Reading an antibody interface on the MazF toxin

Our antibody covered a mixed surface: hydrophobic strand residues, a short charged helix, and a loop with exposed backbone, with lysines and arginines around the edges. That surface belonged to MazF from Desulfurellales, annotated as a transcriptional modulator of MazE/toxin. The structures were modeled, so take every binding effect as a prediction rather than a measurement.

Here is the target: MTRYSFGDIVIIGFPFTNMNNAVMRPAMVLVDIGDEDVIVCKITSQKRDVDTDLYINNWRDKGLLRQSYVRLSKIATLNRKDIKKKMDRLNEEDIEKAKDILRKLLEL

And here is the starting Fv: VH: EVQLVESGGGLVQPGGSLRLSCAASGFTVDNFPIHWVRQAPGQGLEWVAYIDADSGSTSYADSVKGRFTISADTSKNTAYLQMNSLRAEDTAVYYCARKAFDIDAPPFTSYFYYWGQGTLVTVSS VL: DIQMTQSPSSLSASVGDRVTITCRASQSIGDGLAWYQQKPGKAPKLLIYSATSLASGVPSRFSGSRSGTDFTLTISSLQPEDFATYYCQQSPSYGTPGTFGQGTKVEIK

Predicted starting complex, target first:
Amino acid sequence: MTRYSFGDIVIIGFPFTNMNNAVMRPAMVLVDIGDEDVIVCKITSQKRDVDTDLYINNWRDKGLLRQSYVRLSKIATLNRKDIKKKMDRLNEEDIEKAKDILRKLLEL
Amino acid sequence: EVQLVESGGGLVQPGGSLRLSCAASGFTVDNFPIHWVRQAPGQGLEWVAYIDADSGSTSYADSVKGRFTISADTSKNTAYLQMNSLRAEDTAVYYCARKAFDIDAPPFTSYFYYWGQGTLVTVSS
Amino acid sequence: DIQMTQSPSSLSASVGDRVTITCRASQSIGDGLAWYQQKPGKAPKLLIYSATSLASGVPSRFSGSRSGTDFTLTISSLQPEDFATYYCQQSPSYGTPGTFGQGTKVEIK
Repeated sequence: MTRYSFGDIVIIGFPFTNMNNAVMRPAMVLVDIGDEDVIVCKITSQKRDVDTDLYINNWRDKGLLRQSYVRLSKIATLNRKDIKKKMDRLNEEDIEKAKDILRKLLEL
Repeated sequence: EVQLVESGGGLVQPGGSLRLSCAASGFTVDNFPIHWVRQAPGQGLEWVAYIDADSGSTSYADSVKGRFTISADTSKNTAYLQMNSLRAEDTAVYYCARKAFDIDAPPFTSYFYYWGQGTLVTVSS
Repeated sequence: DIQMTQSPSSLSASVGDRVTITCRASQSIGDGLAWYQQKPGKAPKLLIYSATSLASGVPSRFSGSRSGTDFTLTISSLQPEDFATYYCQQSPSYGTPGTFGQGTKVEIK
């Protein structure tokens, strides 16, 4: 029923674990295929010196308690049922930056 | 920017009713549970109720069960607290509040980062 | 049911003093504790989350620590704007309300 869009911030079960809500993590949606599959990127508070991370502007307004990054190099396909809650959405400036980084990363 | 604005407080007689509103901006109420927290004069903070408008889930403190009803109108981005059978001990400033998450914590720890300014409810004869 | 016992209920201090406020949980809550500051006529403001982490915009003179079920809020050098009431709150589970301590009023000496 719920459709997700590029730039949505969600809470997910981590891939390849025995998922009964034992481990939950934030992620950014890349694409909702429209069937059982949703493609996401990891969100983390750990800063790294890499050009494939996107700093989340206005993270305080996004329901996050500290500086956070989308790690665009950490892509996973999830079952839709593994998405537990939508938290918020990146602002448009960050969405455009994310798209630029992904184009470069994927050689498009 | 996230903002929460309460309204609807006032003076009411014991046994009366009052409806509080919490108007939200900077987020949609179906994405985050809305909580009500109250504070009687000179007293500490007491959680009252929450609604998760997405799932329809609600919960109430024992002190208000059966008398208060929380609801949400997502088209107006507003949560409501209907207070019936009011008692003198319900006299308080009522805050609406929303949580933010510790992204590094074990699952689902969250804390009241966003607060409204409160609305006063006085129940007296 | 988790009880939060906060002490002292009030204290008097001078600008520049080191102030310590304690909150004890009746059972283990891990690092799942927040500290709030509230000034008269104002909503509470989150200071510390997850026992030790400073919320955005909170001055570094505030710090939190944990030893077992004992949690401490410290103000290293009290400033005039720090005269307020402080509350601890245990970490809420999803949808479930957190338990607040009774509060500690910090007054000017």

Residues were numbered sequentially along each chain, not by an antibody scheme. Each variant was compared with the template, the best design up to that point.

1. The heavy-chain Pro107→Ile variant was predicted to bind on par with the template. This CDR-H3 proline had only grazed target Ala22, and isoleucine found no lasting contact. Extra hydrophobic surface apparently had nothing to rest against, so we kept proline.

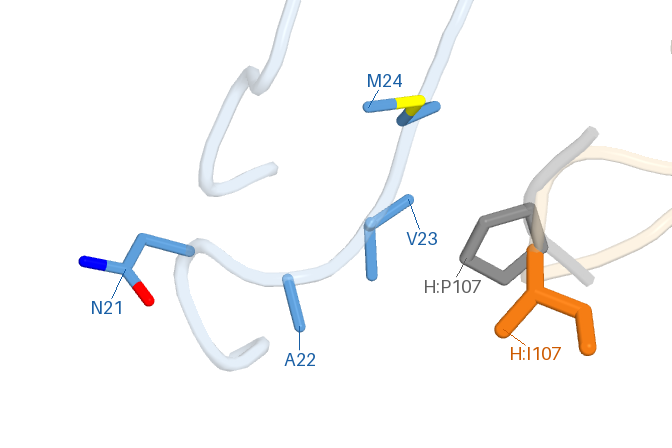
Heavy-chain Pro107→Ile near target Ala22 and Met24, with the old side chain gray, the new one orange and the target blue. Dashes in these pictures mark polar contacts in a single prediction; the text follows the consensus of the predictions, so the two can differ.

2. Put simply, heavy-chain Phe108→Met made the modeled antibody stick much more tightly. In CDR-H3, phenylalanine had rested on target Met24; methionine kept that contact and also reached Ile11. A flexible, unbranched side chain probably fitted this hydrophobic patch better than a rigid ring. This became the template.

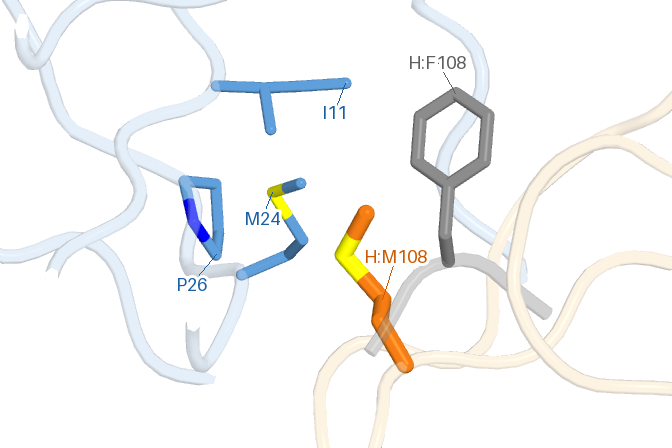
Heavy-chain Phe108→Met with target Ile11, Met24 and Pro26.

3. For light-chain Ser53→Gln, the computed call was neutral. The CDR-L2 serine had brushed target Arg66, whereas glutamine lay against it, and light-chain Tyr49 gained a hydrogen bond to the backbone of target Leu65. Those additions brought no clear benefit, so the template stood.

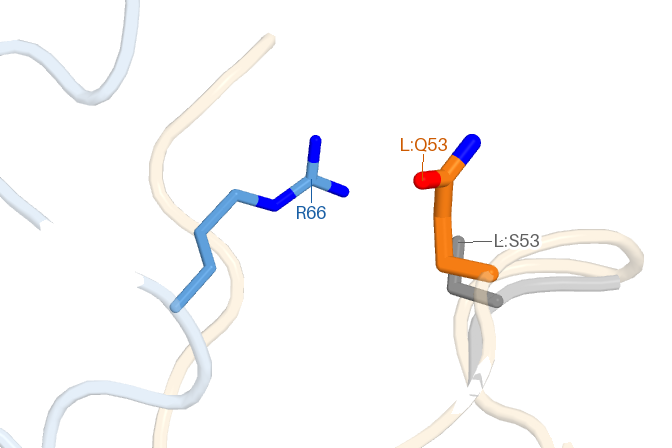
Light-chain Ser53→Gln beside target Arg66.

4. Together, heavy-chain Phe101→Ala and Asp104→Lys made predicted binding far worse. Both sat in CDR-H3. Phe101 had formed backbone-to-backbone hydrogen bonds with target Gly63 and Leu65 while leaning on Met87. Asp104 had hydrogen-bonded to target Ser45 and formed a salt bridge with Arg66. The variant had no reliable docked position. Losing the ring or placing lysine near arginine could each explain that.

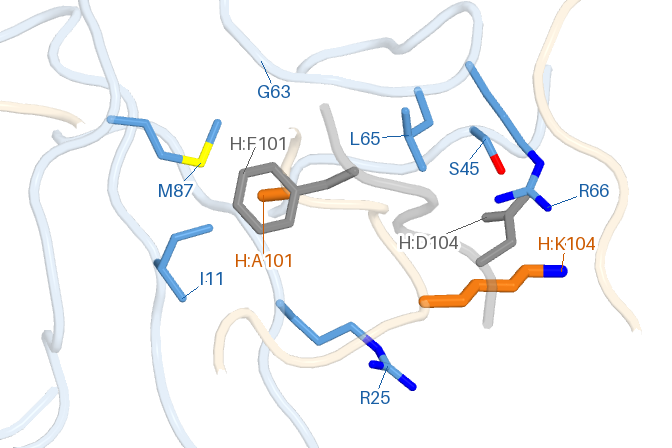
Heavy-chain Phe101→Ala and Asp104→Lys with target Ser45, Gly63, Leu65, Arg66 and Met87.

5. For heavy-chain Asp102→Asn, computed binding was essentially unaltered. Both side chains at this CDR-H3 position only skimmed target Leu65. With no salt bridge to lose, the charge seemed dispensable, and the template was unchanged.

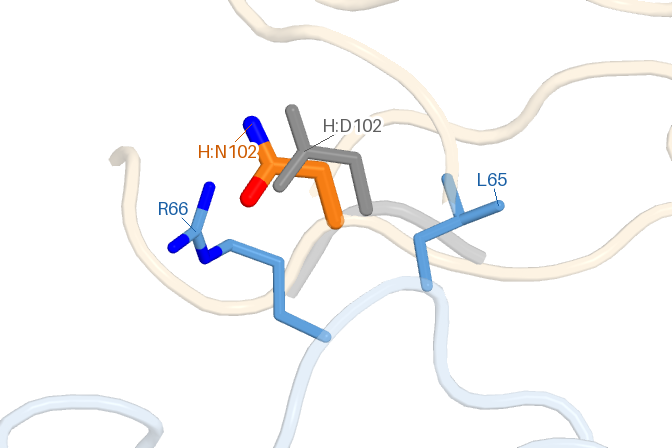
Heavy-chain Asp102→Asn near target Leu65 and Arg66.

6. With heavy-chain Arg98→Thr and Phe101→Ile, the modeled complex weakened sharply. Arg98, at the base of CDR-H3, had lightly touched target Asp61, Lys62 and Gly63, while Phe101 had held the target loop and Met87. No dependable pose remained. Branched isoleucine may have substituted poorly for the ring, or arginine may have supported CDR-H3; the pair could not tell us which.

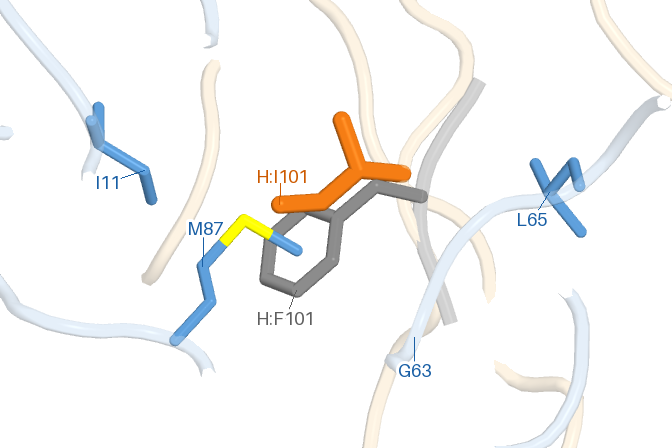
Heavy-chain Phe101→Ile with target Ile11, Gly63, Leu65 and Met87.

7. The heavy-chain Asn31→Glu and Met108→Val variant was expected to bind far more weakly than the template. Asn31, in CDR-H1, had sat at the fringe of target Lys85, Lys86 and Met87, and Met108 had covered Ile11 and Met24. The variant could not be placed with confidence. Valine was plausibly too short for that patch, although glutamate may have contributed.

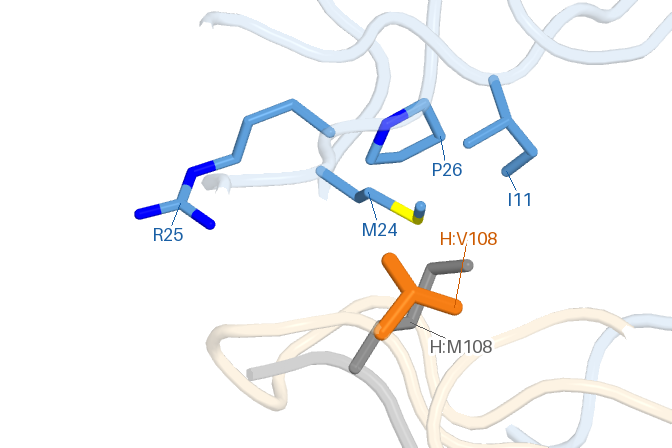
Heavy-chain Met108→Val with target Ile11, Met24 and Pro26.

8. Heavy-chain Phe101→Asp made the antibody stick much less tightly in the prediction. The phenylalanine's backbone bonds to target Gly63 and Leu65 and its contact with Met87 gave way to an uncertain pose. This mutation came alone, so the position itself mattered. Like alanine and isoleucine earlier, aspartate lacked the aromatic ring, and it probably also brought charge into a hydrophobic setting.

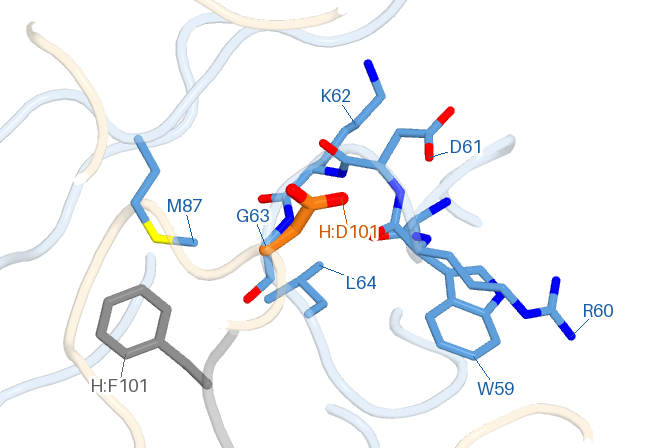
Heavy-chain Phe101→Asp, laid onto the earlier design's pose, with target Gly63, Leu64 and Met87.

9. For heavy-chain Asn31→Arg with Met108→Glu, the predicted effect was strongly unfavorable. Where asparagine had made glancing contact, arginine lay against target Lys86 and hydrogen-bonded to the Asp88 backbone, but brought two positive charges together. Glutamate lost methionine's hold on target Ile11 and Met24. Target Arg60 also exchanged contact with light-chain Ser56 for heavy-chain Tyr113. Repulsion and lost hydrophobic contact were both plausible causes.

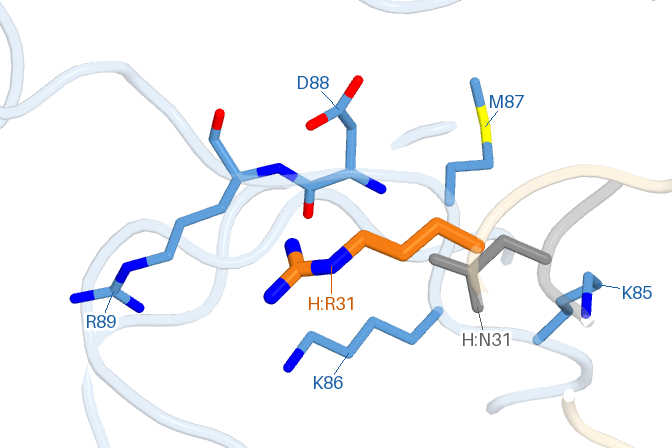
Heavy-chain Asn31→Arg with target Lys85, Lys86, Met87 and Asp88.

10. Light-chain Tyr49→Arg made the modeled antibody bind far worse. This framework tyrosine had lain across target Leu65 and Arg66, and with arginine no trustworthy pose emerged. We can infer that an uncharged ring suited both neighbors, whereas arginine covered the leucine poorly and faced a like charge.

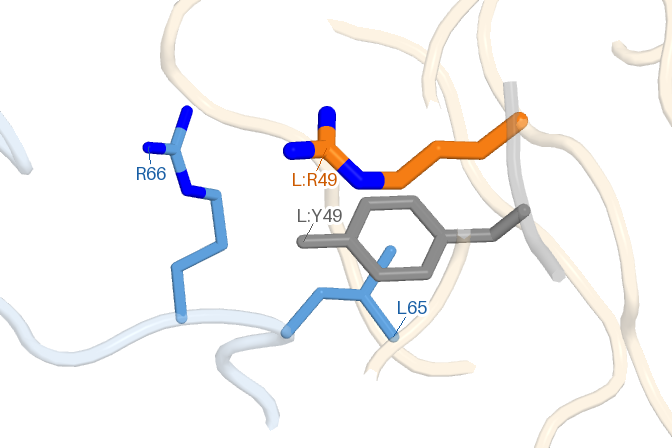
Light-chain Tyr49→Arg with target Leu65 and Arg66.

11. For heavy-chain Pro106→Glu, the computation gave tighter binding. The CDR-H3 proline had scarcely reached target Arg25; glutamate formed a salt bridge with it. That pairing apparently outweighed the loss of contact between light-chain Tyr49 and target Arg66. The mutation joined Met108 in the template.

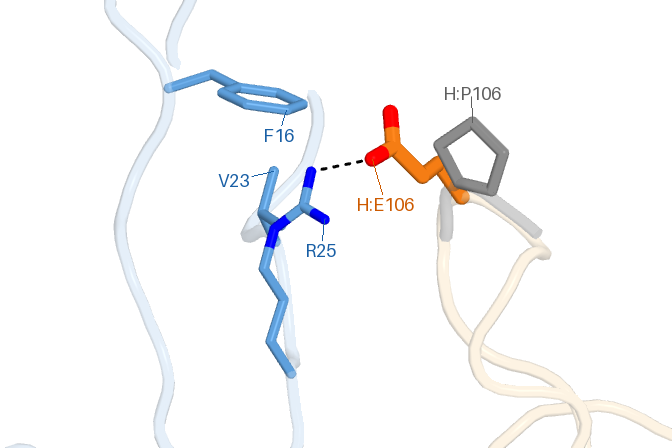
Heavy-chain Pro106→Glu with target Phe16, Val23 and Arg25.

12. Owing to heavy-chain Ala100→Pro, the predicted complex weakened greatly. The CDR-H3 alanine had nestled against target Gly63 and Leu65, and proline left no convincing pose. Proline restricts the backbone and lacks an amide hydrogen, so it may have distorted the stretch where neighboring Phe101 paired with the target backbone.

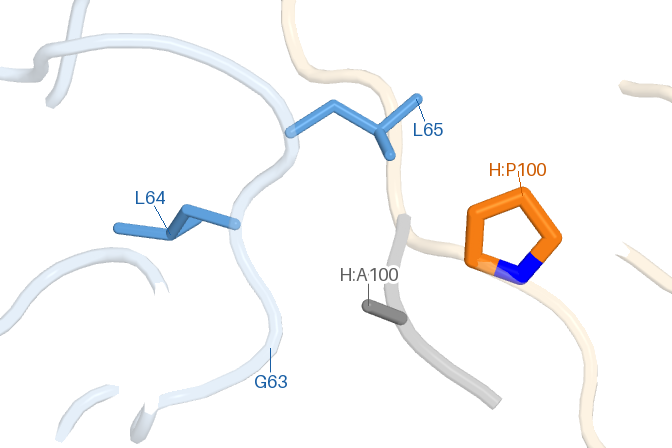
Heavy-chain Ala100→Pro with target Gly63, Leu64 and Leu65.

13. The heavy-chain Thr28→Ser variant was expected to bind about as well as the template. Neither residue at this CDR-H1 position held a persistent target contact. Elsewhere, light-chain Tyr94 slipped off target Met24 at no evident cost. We kept threonine.

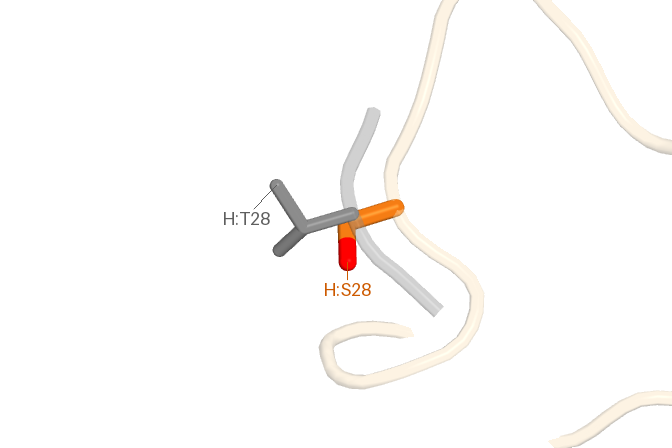
Heavy-chain Thr28→Ser, with no target residue close enough to draw.

14. Heavy-chain Gly26→Tyr with Asn31→Trp left the modeled antibody sticking much as before. In CDR-H1, glycine had grazed target Asp61 and Asp88, while tyrosine made no stable contact. Tryptophan kept the contact asparagine by then had with target Lys86 and added Asp88. The heavy-chain Val2 backbone gained a hydrogen bond to target Asp61, and heavy-chain Tyr114 met target Arg60. This edge seemed to tolerate bulk without rewarding it, and neither mutation was kept.

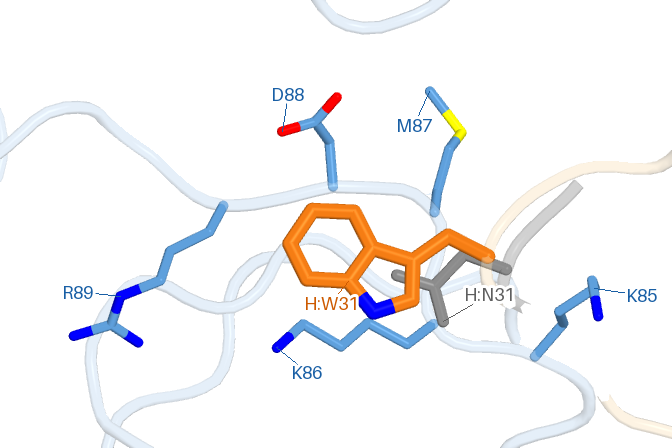
Heavy-chain Asn31→Trp with target Lys86, Met87 and Asp88.

15. For heavy-chain Ala100→Asn with light-chain Tyr94→Asp, the computed call was favorable. Asparagine kept alanine's contacts with target Gly63 and Leu65, added Leu64, and hydrogen-bonded to the Arg60 and Leu64 backbones. In CDR-L3, aspartate gave up tyrosine's contact with target Met24. Elsewhere, heavy-chain Asn31 engaged target Met87 and heavy-chain Phe32 reached Gly63, while heavy-chain Phe101, Ile103 and Tyr114 lost their links to target Ile11, Ser45 and Gly63, respectively. An amide satisfying exposed backbone was an attractive explanation, but neither mutation was tested alone. Both entered the template.

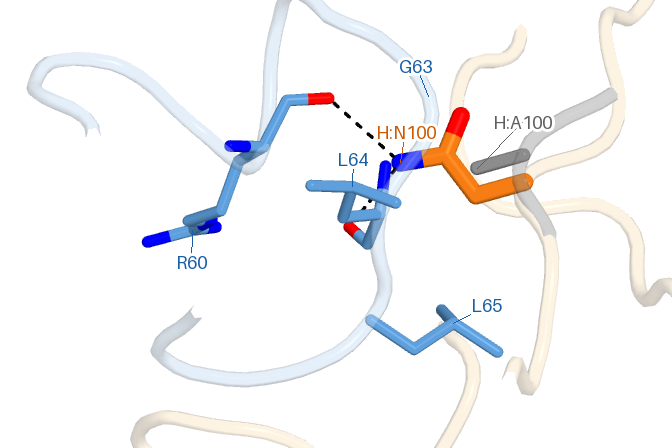
Heavy-chain Ala100→Asn with target Arg60, Gly63, Leu64 and Leu65.

16. Light-chain Thr96→Asn made no appreciable difference to predicted binding. Neither side chain at this CDR-L3 position settled against the target, so the new amide presumably had no partner there. Threonine stayed.

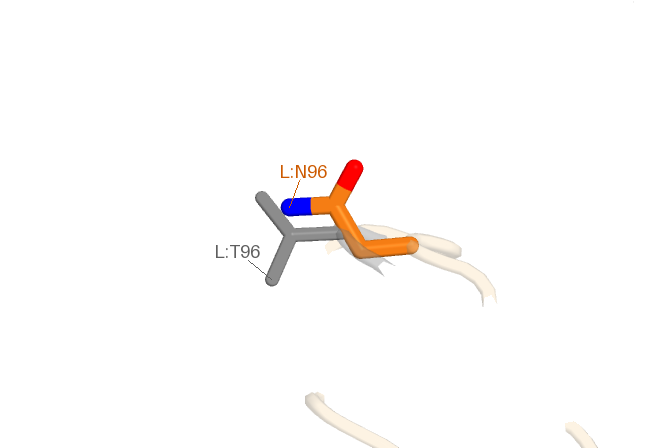
Light-chain Thr96→Asn, with no target residue near enough to show.

The best design was therefore variant 15, carrying heavy-chain Ala100→Asn, Pro106→Glu and Phe108→Met plus light-chain Tyr94→Asp. It was predicted to bind far better than the starting antibody, with a confidently modeled interface.

Here is its sequence: VH: EVQLVESGGGLVQPGGSLRLSCAASGFTVDNFPIHWVRQAPGQGLEWVAYIDADSGSTSYADSVKGRFTISADTSKNTAYLQMNSLRAEDTAVYYCARKNFDIDAEPMTSYFYYWGQGTLVTVSS VL: DIQMTQSPSSLSASVGDRVTITCRASQSIGDGLAWYQQKPGKAPKLLIYSATSLASGVPSRFSGSRSGTDFTLTISSLQPEDFATYYCQQSPSDGTPGTFGQGTKVEIK

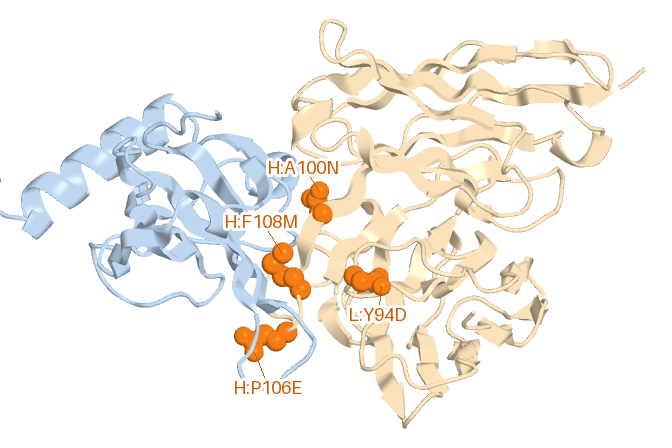
The final complex, with the target pale blue, the antibody pale orange and the changed side chains as orange spheres.

So what did this target want? The predictions favored an interface carried by CDR-H3, with heavy-chain Phe101 against target Met87 and its backbone paired with Gly63 and Leu65. They favored flexible, hydrophobic heavy-chain Met108 over target Ile11 and Met24, and an uncharged ring at light-chain Tyr49 over target Leu65. Heavy-chain Asn100 offered an amide to the target's backbone, though its benefit was seen only alongside light-chain Asp94.

Around that core, the models favored acids facing basic residues. Heavy-chain Glu106 paired with target Arg25, and the design retained heavy-chain Asp104 opposite target Arg66 and heavy-chain Asp52 and Asp54 opposite target Lys85.

The predictions argued against proline at heavy-chain 100, losing the ring at heavy-chain 101, and arginine at light-chain 49. Paired mutations cautioned, less firmly, against short or charged residues at heavy-chain 108 and positive charge at heavy-chain 31 or 104. Changes at the margins brought little unless, as with Glu106, the new side chain found a complementary partner.